# Reading a minibinder interface on a Nudix hydrolase

The starting design is a 67-residue minibinder with three helices, set against a Nudix hydrolase domain-containing protein from Flavobacterium.

Target sequence: MIPVLRSSLNNQSVMDKISVDCVVFCYDEGDFKVLLVKQDKGIGRVNWGLLSSIVTNTNNTDDIVHGLLKKLNIHSTILFKQIHCSISYNMFEVRLRYYVLIDSKHYRINFASDVPVPRWFKLNDVPDLIDNHNAALDFCLYDLKRFMEKKI

Starting binder: SMNLKQILRKIRELEAKKGGGEPPKISLEDLEQEDDDDDGDDELDKEIKRLKKEAKEWIRLFKKELN

Backbone model:
Amino acid sequence: MIPVLRSSLNNQSVMDKISVDCVVFCYDEGDFKVLLVKQDKGIGRVNWGLLSSIVTNTNNTDDIVHGLLKKLNIHSTILFKQIHCSISYNMFEVRLRYYVLIDSKHYRINFASDVPVPRWFKLNDVPDLIDNHNAALDFCLYDLKRFMEKKI
Amino acid sequence: SMNLKQILRKIRELEAKKGGGEPPKISLEDLEQEDDDDDGDDELDKEIKRLKKEAKEWIRLFKKELN
Repeated sequence: MIPVLRSSLNNQSVMDKISVDCVVFCYDEGDFKVLLVKQDKGIGRVNWGLLSSIVTNTNNTDDIVHGLLKKLNIHSTILFKQIHCSISYNMFEVRLRYYVLIDSKHYRINFASDVPVPRWFKLNDVPDLIDNHNAALDFCLYDLKRFMEKKI
Repeated sequence: SMNLKQILRKIRELEAKKGGGEPPKISLEDLEQEDDDDDGDDELDKEIKRLKKEAKEWIRLFKKELN
């Protein structure tokens, strides 16, 4: 038998789950904000994280992200970037990281019942996030600054 | 160097040390309008001023991008 084929893939974390995370930035009411999503029904504790989805049925993960934005009634972006992937061997998981910058002055958040409850947070008010999402947010902020500094 | 989220959090922490009370929430508009040439030479005051200068640079870049 070749349990070796199955067991020799100790990097099964890559094969168990591929997900996208998207940091959505906006400028609203004179402040920069990040869209966070309540991650579960948590007993007694609210857990916040980034807009996320499992990658299924696609040759293009950008389409997953555009679909998430569409569910939020976000149809255009000032910036849309895929920046990197992260691999968690102990969670058997690959996460593709995106960020977008939108002008949300007139956007209203609309939610289908299958989307966790989102909320805009001022950067100063961002709580501790689940998983590696704090680091993802920090990396996206650095990348955004570098991108803006290169524009003359 | 720190990103804007880290900068704002650090300013809030340092201002809490000075005041001993809950610091006010920091908005980017308030930061932009702050222009105190304080003659204080407290190490906390100097560090807060430095961090606010960095935050103002972030604000400038963001506003330029949104033009």

The binder's first helix lies against target Leu123, Asn124 and Leu137, with binder Lys5 forming a salt bridge to target Asp138. The second helix meets target Gly30, Asp31 and Phe32, while the third covers a largely nonpolar surface that includes target Tyr27, Leu141 and Met148.

All structures and outcomes here are computed predictions, and none is a measurement. Substitutions are always in the binder, and each variant is built on and compared with the reference, the best design so far.

## 1. Asn3 to Leu and Glu29 to Asp

Binder Asn3 hydrogen-bonds to target Asp138 and touches target Leu141, while binder Glu29 rests against target Gly30. What happens when they become Leu and Asp?

Predicted binding is weaker, and the variant cannot be placed confidently on the target. Leucine's inability to form side-chain hydrogen bonds may matter, but neither substitution can be blamed alone.

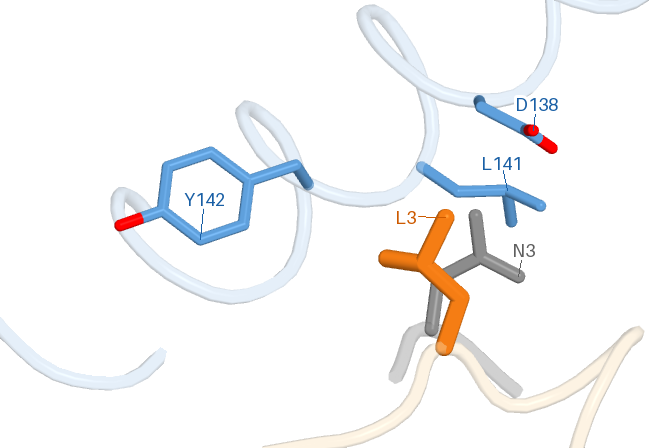
Asn3 to Leu, with the old side chain gray, the new one orange, and target Asp138, Leu141 and Tyr142 blue. Each close-up shows one of several predicted models, with close polar atoms joined by dashes; a bond that most other predictions lack is treated as absent in the text.

## 2. Glu29 to Arg

Binder Glu29, in the second helix, lies against target Gly30. What does reversing its charge do?

The variant scores above the start and becomes the reference. Arg29 hydrogen-bonds to the backbone of target Glu29. With target Glu29 and Asp31 nearby, a positive side chain probably suits this region better than a negative one.

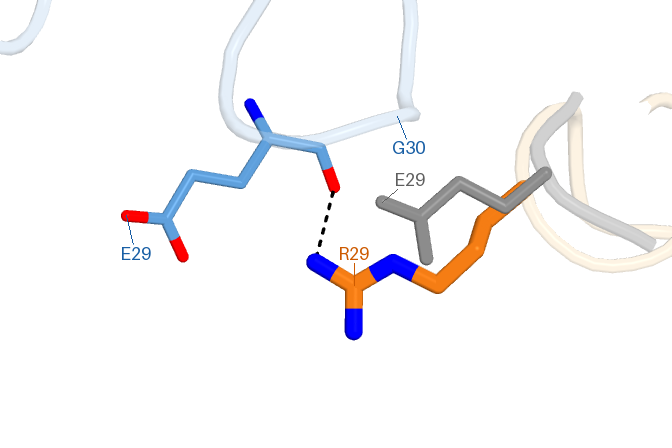
Binder Glu29 to Arg beside target Glu29 and Gly30.

## 3. Ile59 to Leu

Binder Ile59, in the third helix, only grazes target Tyr27. How does its isomer leucine fare?

It is inferior by the score. Leu59 packs against target Tyr27, and binder Leu28 gains a backbone hydrogen bond to target Asp31, so the contacts do not explain the result.

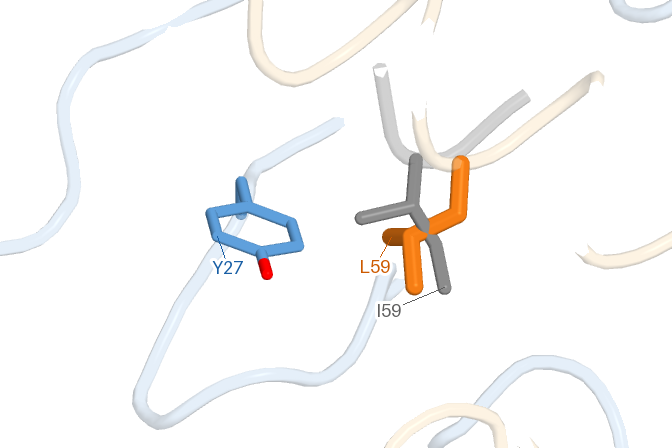
Ile59 to Leu next to target Tyr27.

## 4. Ser27 to Thr and Glu65 to Val

Binder Ser27, in a loop, brushes target Asp31. Binder Glu65, in the third helix, touches target Met148 and forms a salt bridge with target Lys151. What follows from Thr and Val here?

The pair brings a predicted gain and is carried forward. Thr27 lightly touches target Asp31, Lys122 and Asn124. Val65 gives up the salt bridge but stays against target Met148, which may favor a nonpolar neighbor, although the two effects cannot be separated.

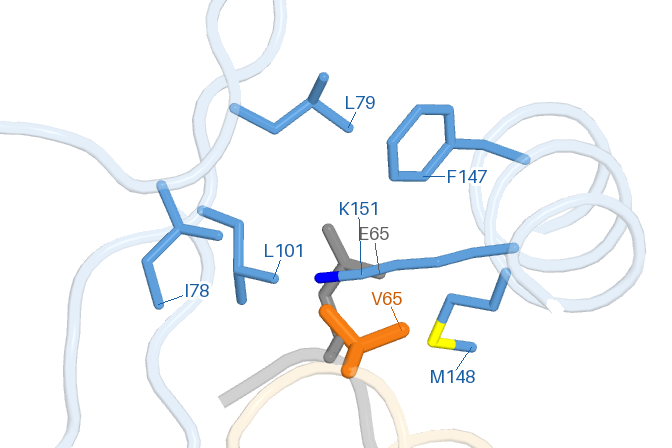
Glu65 to Val with nearby target residues, including Phe147, Met148 and Lys151.

## 5. Leu61 to Glu

In the third helix, binder Leu61 sits against target Lys145, Met148 and Glu149. What is the effect of glutamate?

Predicted binding is far weaker. Glu61 makes only glancing contact with target Met148 and Ile152, and binder Trp58 loses target Leu141, though some contacts form elsewhere. The likely costs are lost hydrophobic packing and a negative charge near target Glu149.

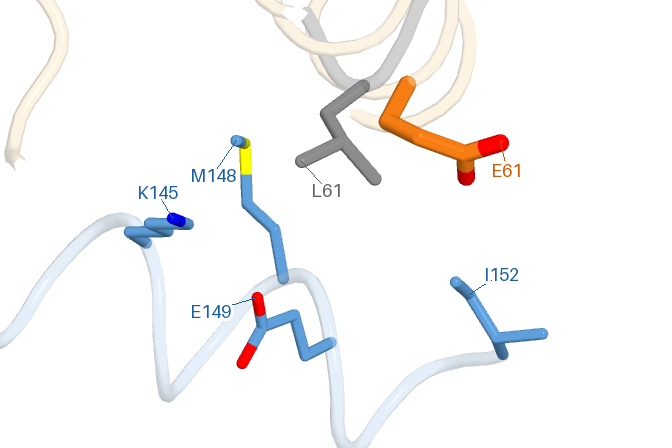
Leu61 to Glu among target Lys145, Met148, Glu149 and Ile152.

## 6. Leu44 to Ile

Binder Leu44, in the third helix, has no lasting contact with the target. What does isoleucine do there?

The variant scores about level with the reference, which stays. Ile44 makes no steady contact either, probably leaving the interface undisturbed.

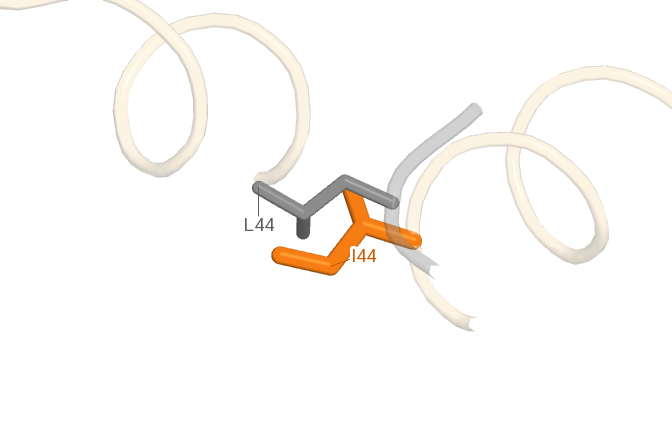
Leu44 to Ile, with no target residue near enough to show.

## 7. Thr27 to Tyr

From its loop, binder Thr27 just reaches target Asp31, Lys122 and Asn124. How does tyrosine compare?

Predicted binding is stronger, making this the new reference. Binder Tyr27 packs against target Lys122 and Asp125 and hydrogen-bonds to the latter, while binder Arg29 settles against target Gly30. The long ring and its hydroxyl seem to span a gap that threonine cannot.

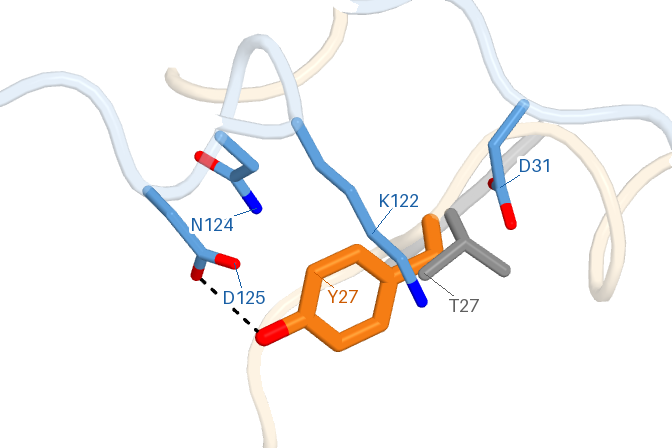
Binder Thr27 to Tyr near target Asp31, Lys122, Asn124 and Asp125.

## 8. Leu66 to Ile

At the end of the third helix, binder Leu66 contacts target Tyr27 and Ile78. What happens when isoleucine moves the side chain's branch point?

The prediction is essentially unchanged, and Leu66 stays. Ile66 keeps both partners, suggesting that this patch accepts either shape.

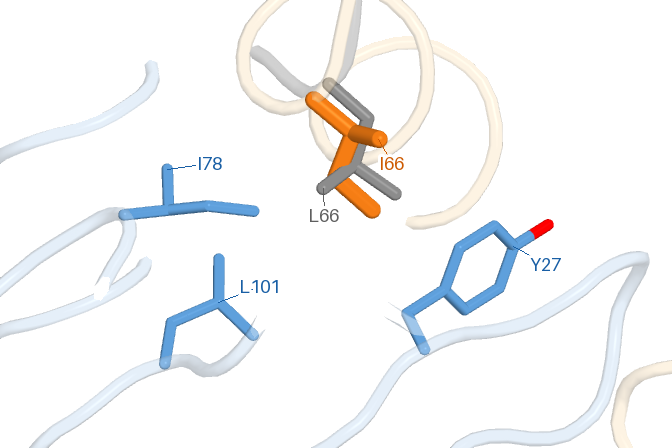
Leu66 to Ile beside target Tyr27, Ile78 and Leu101.

## 9. Gly19 to Ala and Leu66 to Ile

Binder Gly19 is a loop residue without a steady target partner, while binder Leu66 touches target Tyr27 and Ile78. What do Ala and Ile do together?

The variant roughly ties with the reference and is not kept. Ala19 finds no partner and Ile66 packs as leucine does, so both appear tolerated.

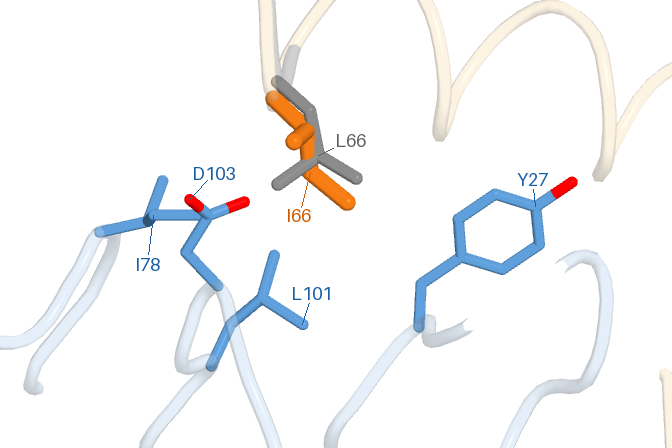
Leu66 to Ile with target Tyr27, Ile78, Leu101 and Asp103.

## 10. Glu34 to Ala

Binder Glu34 lies in an acidic loop and has no stable target contact. Does removing its charge matter?

Predicted binding stays about the same, as does the lack of contact with Ala34. This charge probably contributes little to the interface, and the reference stands.

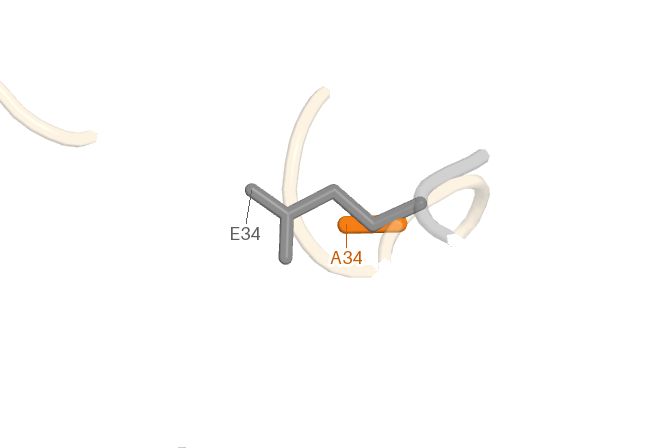
Glu34 to Ala, with no target residue within drawing range.

## 11. Leu28 to Asp

Binder Leu28, in the second helix, lightly touches target Tyr27, Gly30, Asp31 and Phe32. How does aspartate fare?

The predicted loss is large. Asp28 forms hydrogen bonds with target Asp31 and the backbone of target Phe32, but brings its negative charge close to that aspartate. The third helix's contacts also rearrange, with binder Trp58 and Leu61 losing target Met148. Repulsion and disturbed packing plausibly outweigh the new bonds.

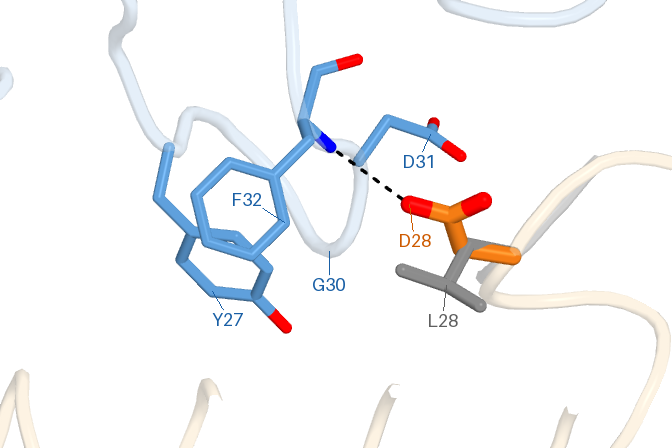
Leu28 to Asp amid target Tyr27, Gly30, Asp31 and Phe32.

## 12. Asn3 to Arg and Phe62 to Leu

Binder Asn3 hydrogen-bonds to target Asp138 and touches target Leu141. Binder Phe62, in the third helix, lies against target Tyr27, Phe32 and Met148. What comes of substituting Arg and Leu?

This variant is expected to be a much weaker binder. Arg3 touches target Asp138 and bonds to its backbone, and Leu62 keeps the ring's partners, but the pose shifts and binder Arg29 loses its packing against target Gly30. Either the longer arginine or the missing aromatic ring could be responsible.

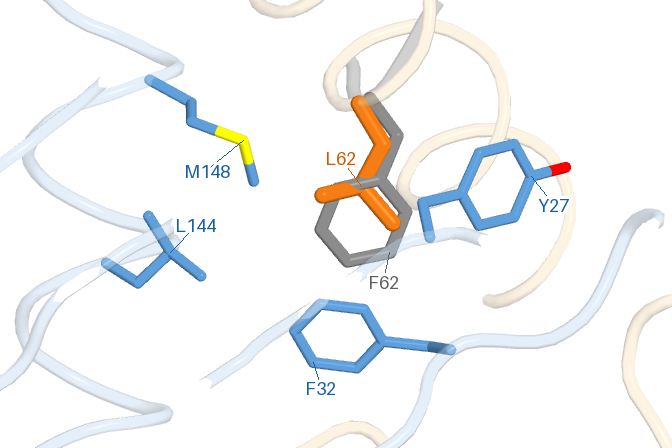
Phe62 to Leu facing target Tyr27, Phe32, Leu144 and Met148.

## 13. Asp39 to Glu

Binder Asp39, in the acidic loop, makes no persistent target contact. What does a longer acid do?

It scores about the same and is not adopted. Glu39 keeps the charge and likewise lacks a partner, which probably explains the tie.

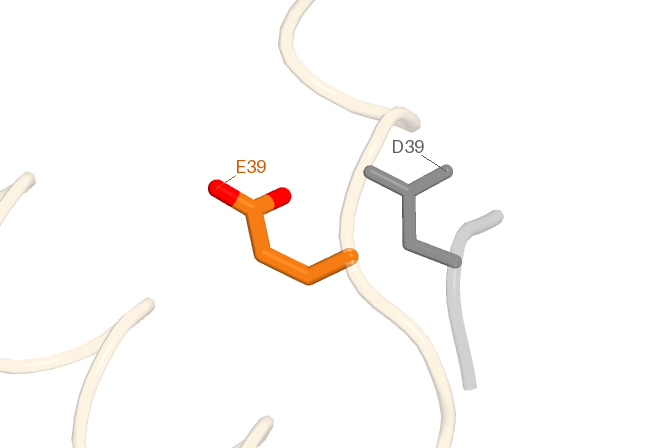
Asp39 to Glu, with the old binder overlaid on the new pose and no target residue close enough to draw.

## 14. Leu4 to Ile

Binder Leu4, in the first helix, rests on target Leu123. How does isoleucine compare?

The variant scores below the reference. Ile4 still meets target Leu123 and hydrogen bonds appear elsewhere, so the contacts offer no explanation. Branching next to the backbone may suit this helical position less well.

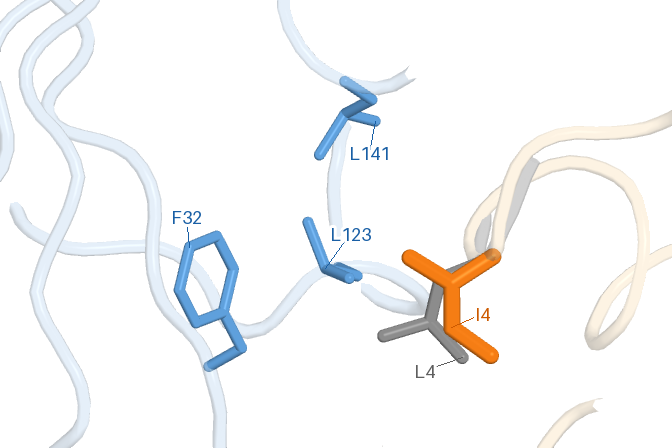
Leu4 to Ile near target Phe32, Leu123 and Leu141.

## 15. Leu8 to Phe

Farther along the first helix, binder Leu8 touches target Asn124. What does an aromatic ring do here?

There is no clear predicted change, and Leu8 remains. Phe8 reaches target Leu123 as well, and binder Lys25 bonds to the backbone of target Asn124. The site seems to accommodate extra bulk without rewarding it.

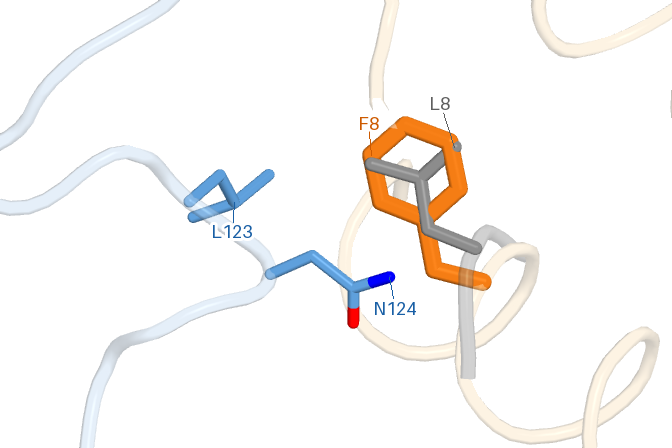
Leu8 to Phe beside target Leu123 and Asn124.

## 16. Asn3 to Tyr

Just before the first helix, binder Asn3 hydrogen-bonds to target Asp138 and contacts target Leu141. What happens with tyrosine?

The variant is far inferior by the score. Tyr3 lies against target Asp138 and Tyr142 without the hydrogen bond, and binder Lys5 loses both its salt bridge to target Asp138 and its contact with target Leu137. The ring probably disrupts a compact polar arrangement, consistent with the predicted losses in the paired variants carrying Leu or Arg here.

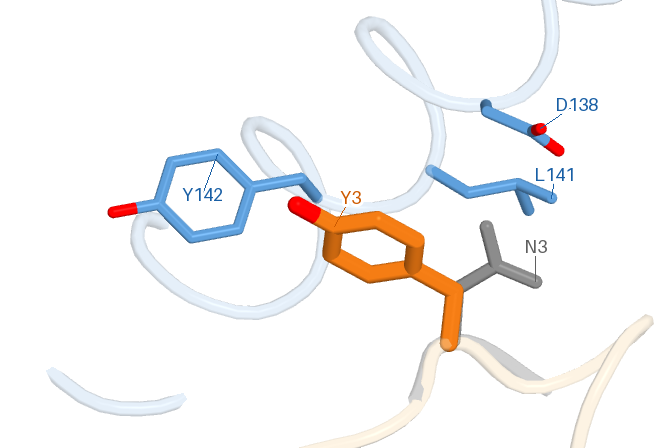
Asn3 to Tyr with target Asp138, Leu141 and Tyr142.

## 17. Gln6 to Glu

Binder Gln6, in the first helix, skims target Asp138. What is the effect of turning its amide into an acid?

Predicted binding hardly moves, so the reference holds. Glu6 hydrogen-bonds to target Tyr142 but sits near the like charge of target Asp138, and binder Leu8 loses target Asn124. These effects may cancel.

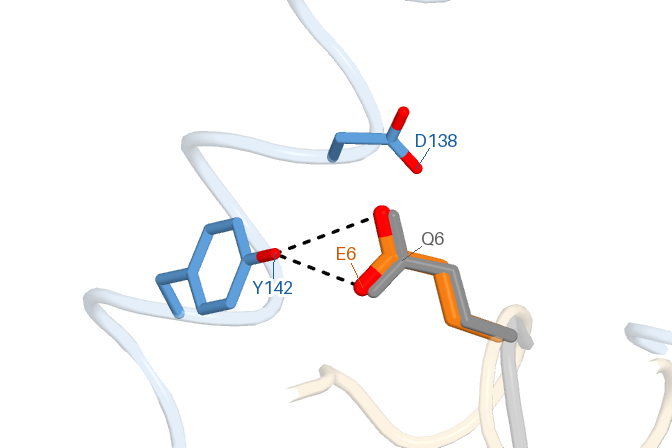
Gln6 to Glu near target Asp138 and Tyr142.

## 18. Tyr27 to Ser and Arg29 to Glu

Binder Tyr27 engages target Lys122 and Asp125. Binder Arg29 forms a salt bridge with target Glu29 and hydrogen bonds along target Glu29, Gly30 and Asp31. With Val65 in place, what does restoring Ser and Glu do?

The result is a predicted loss. Ser27 merely brushes target Asp31, and binder Glu29 retains only a backbone hydrogen bond to target Gly30. Losing the tyrosine's contacts and the charge pairing probably both matter, given the single substitutions in variants 2 and 7.

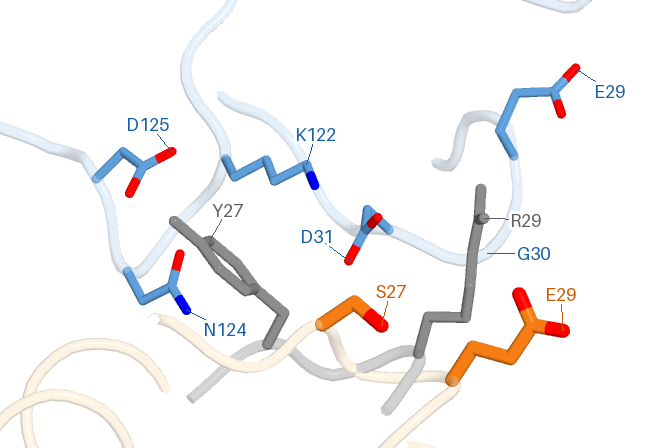
Binder Tyr27 to Ser and Arg29 to Glu, with target Glu29, Gly30, Asp31, Lys122, Asn124 and Asp125.

## What the target wants

The best design is variant 7, carrying Ser27 to Tyr, Glu29 to Arg and Glu65 to Val. It scores far above the start, and its interface is predicted with moderate confidence.

Final binder: SMNLKQILRKIRELEAKKGGGEPPKIYLRDLEQEDDDDDGDDELDKEIKRLKKEAKEWIRLFKKVLN

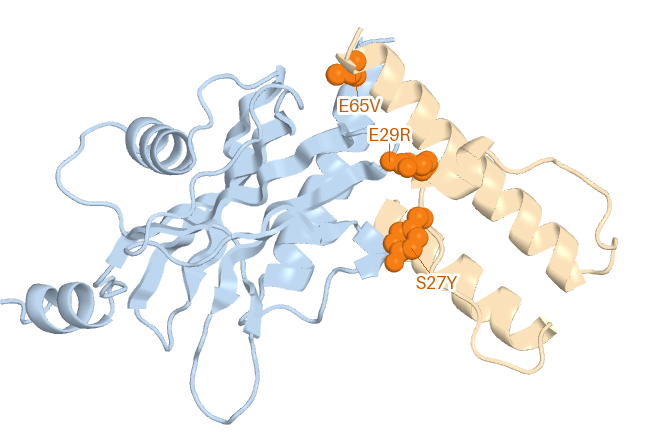
The final complex, with the target pale blue, the binder pale orange and the side chains that differ from the start as orange spheres.

The predictions favor a nonpolar face on the third helix, where binder Trp58, Leu61, Phe62, Val65 and Leu66 cover the surface around target Tyr27, Phe32 and Met148. Leu61 has the clearest individual support, and position 66 accepts Leu or Ile. Near the amino terminus, they favor the small, hydrogen-bonding Asn3 and the hydrophobic Leu4, with binder Lys5 paired to target Asp138. In between, they favor tyrosine at binder position 27 to reach target Asp125, and positively charged arginine at position 29 beside the target's acidic loop.

They disfavor acids at binder positions 28, 29 and 61, bulky replacements for Asn3, and even swaps between Leu and Ile at positions 4 and 59. The substitutions tried at binder positions 6, 8, 19, 34, 39 and 44 make little difference, and added contacts alone do not ensure stronger predicted binding.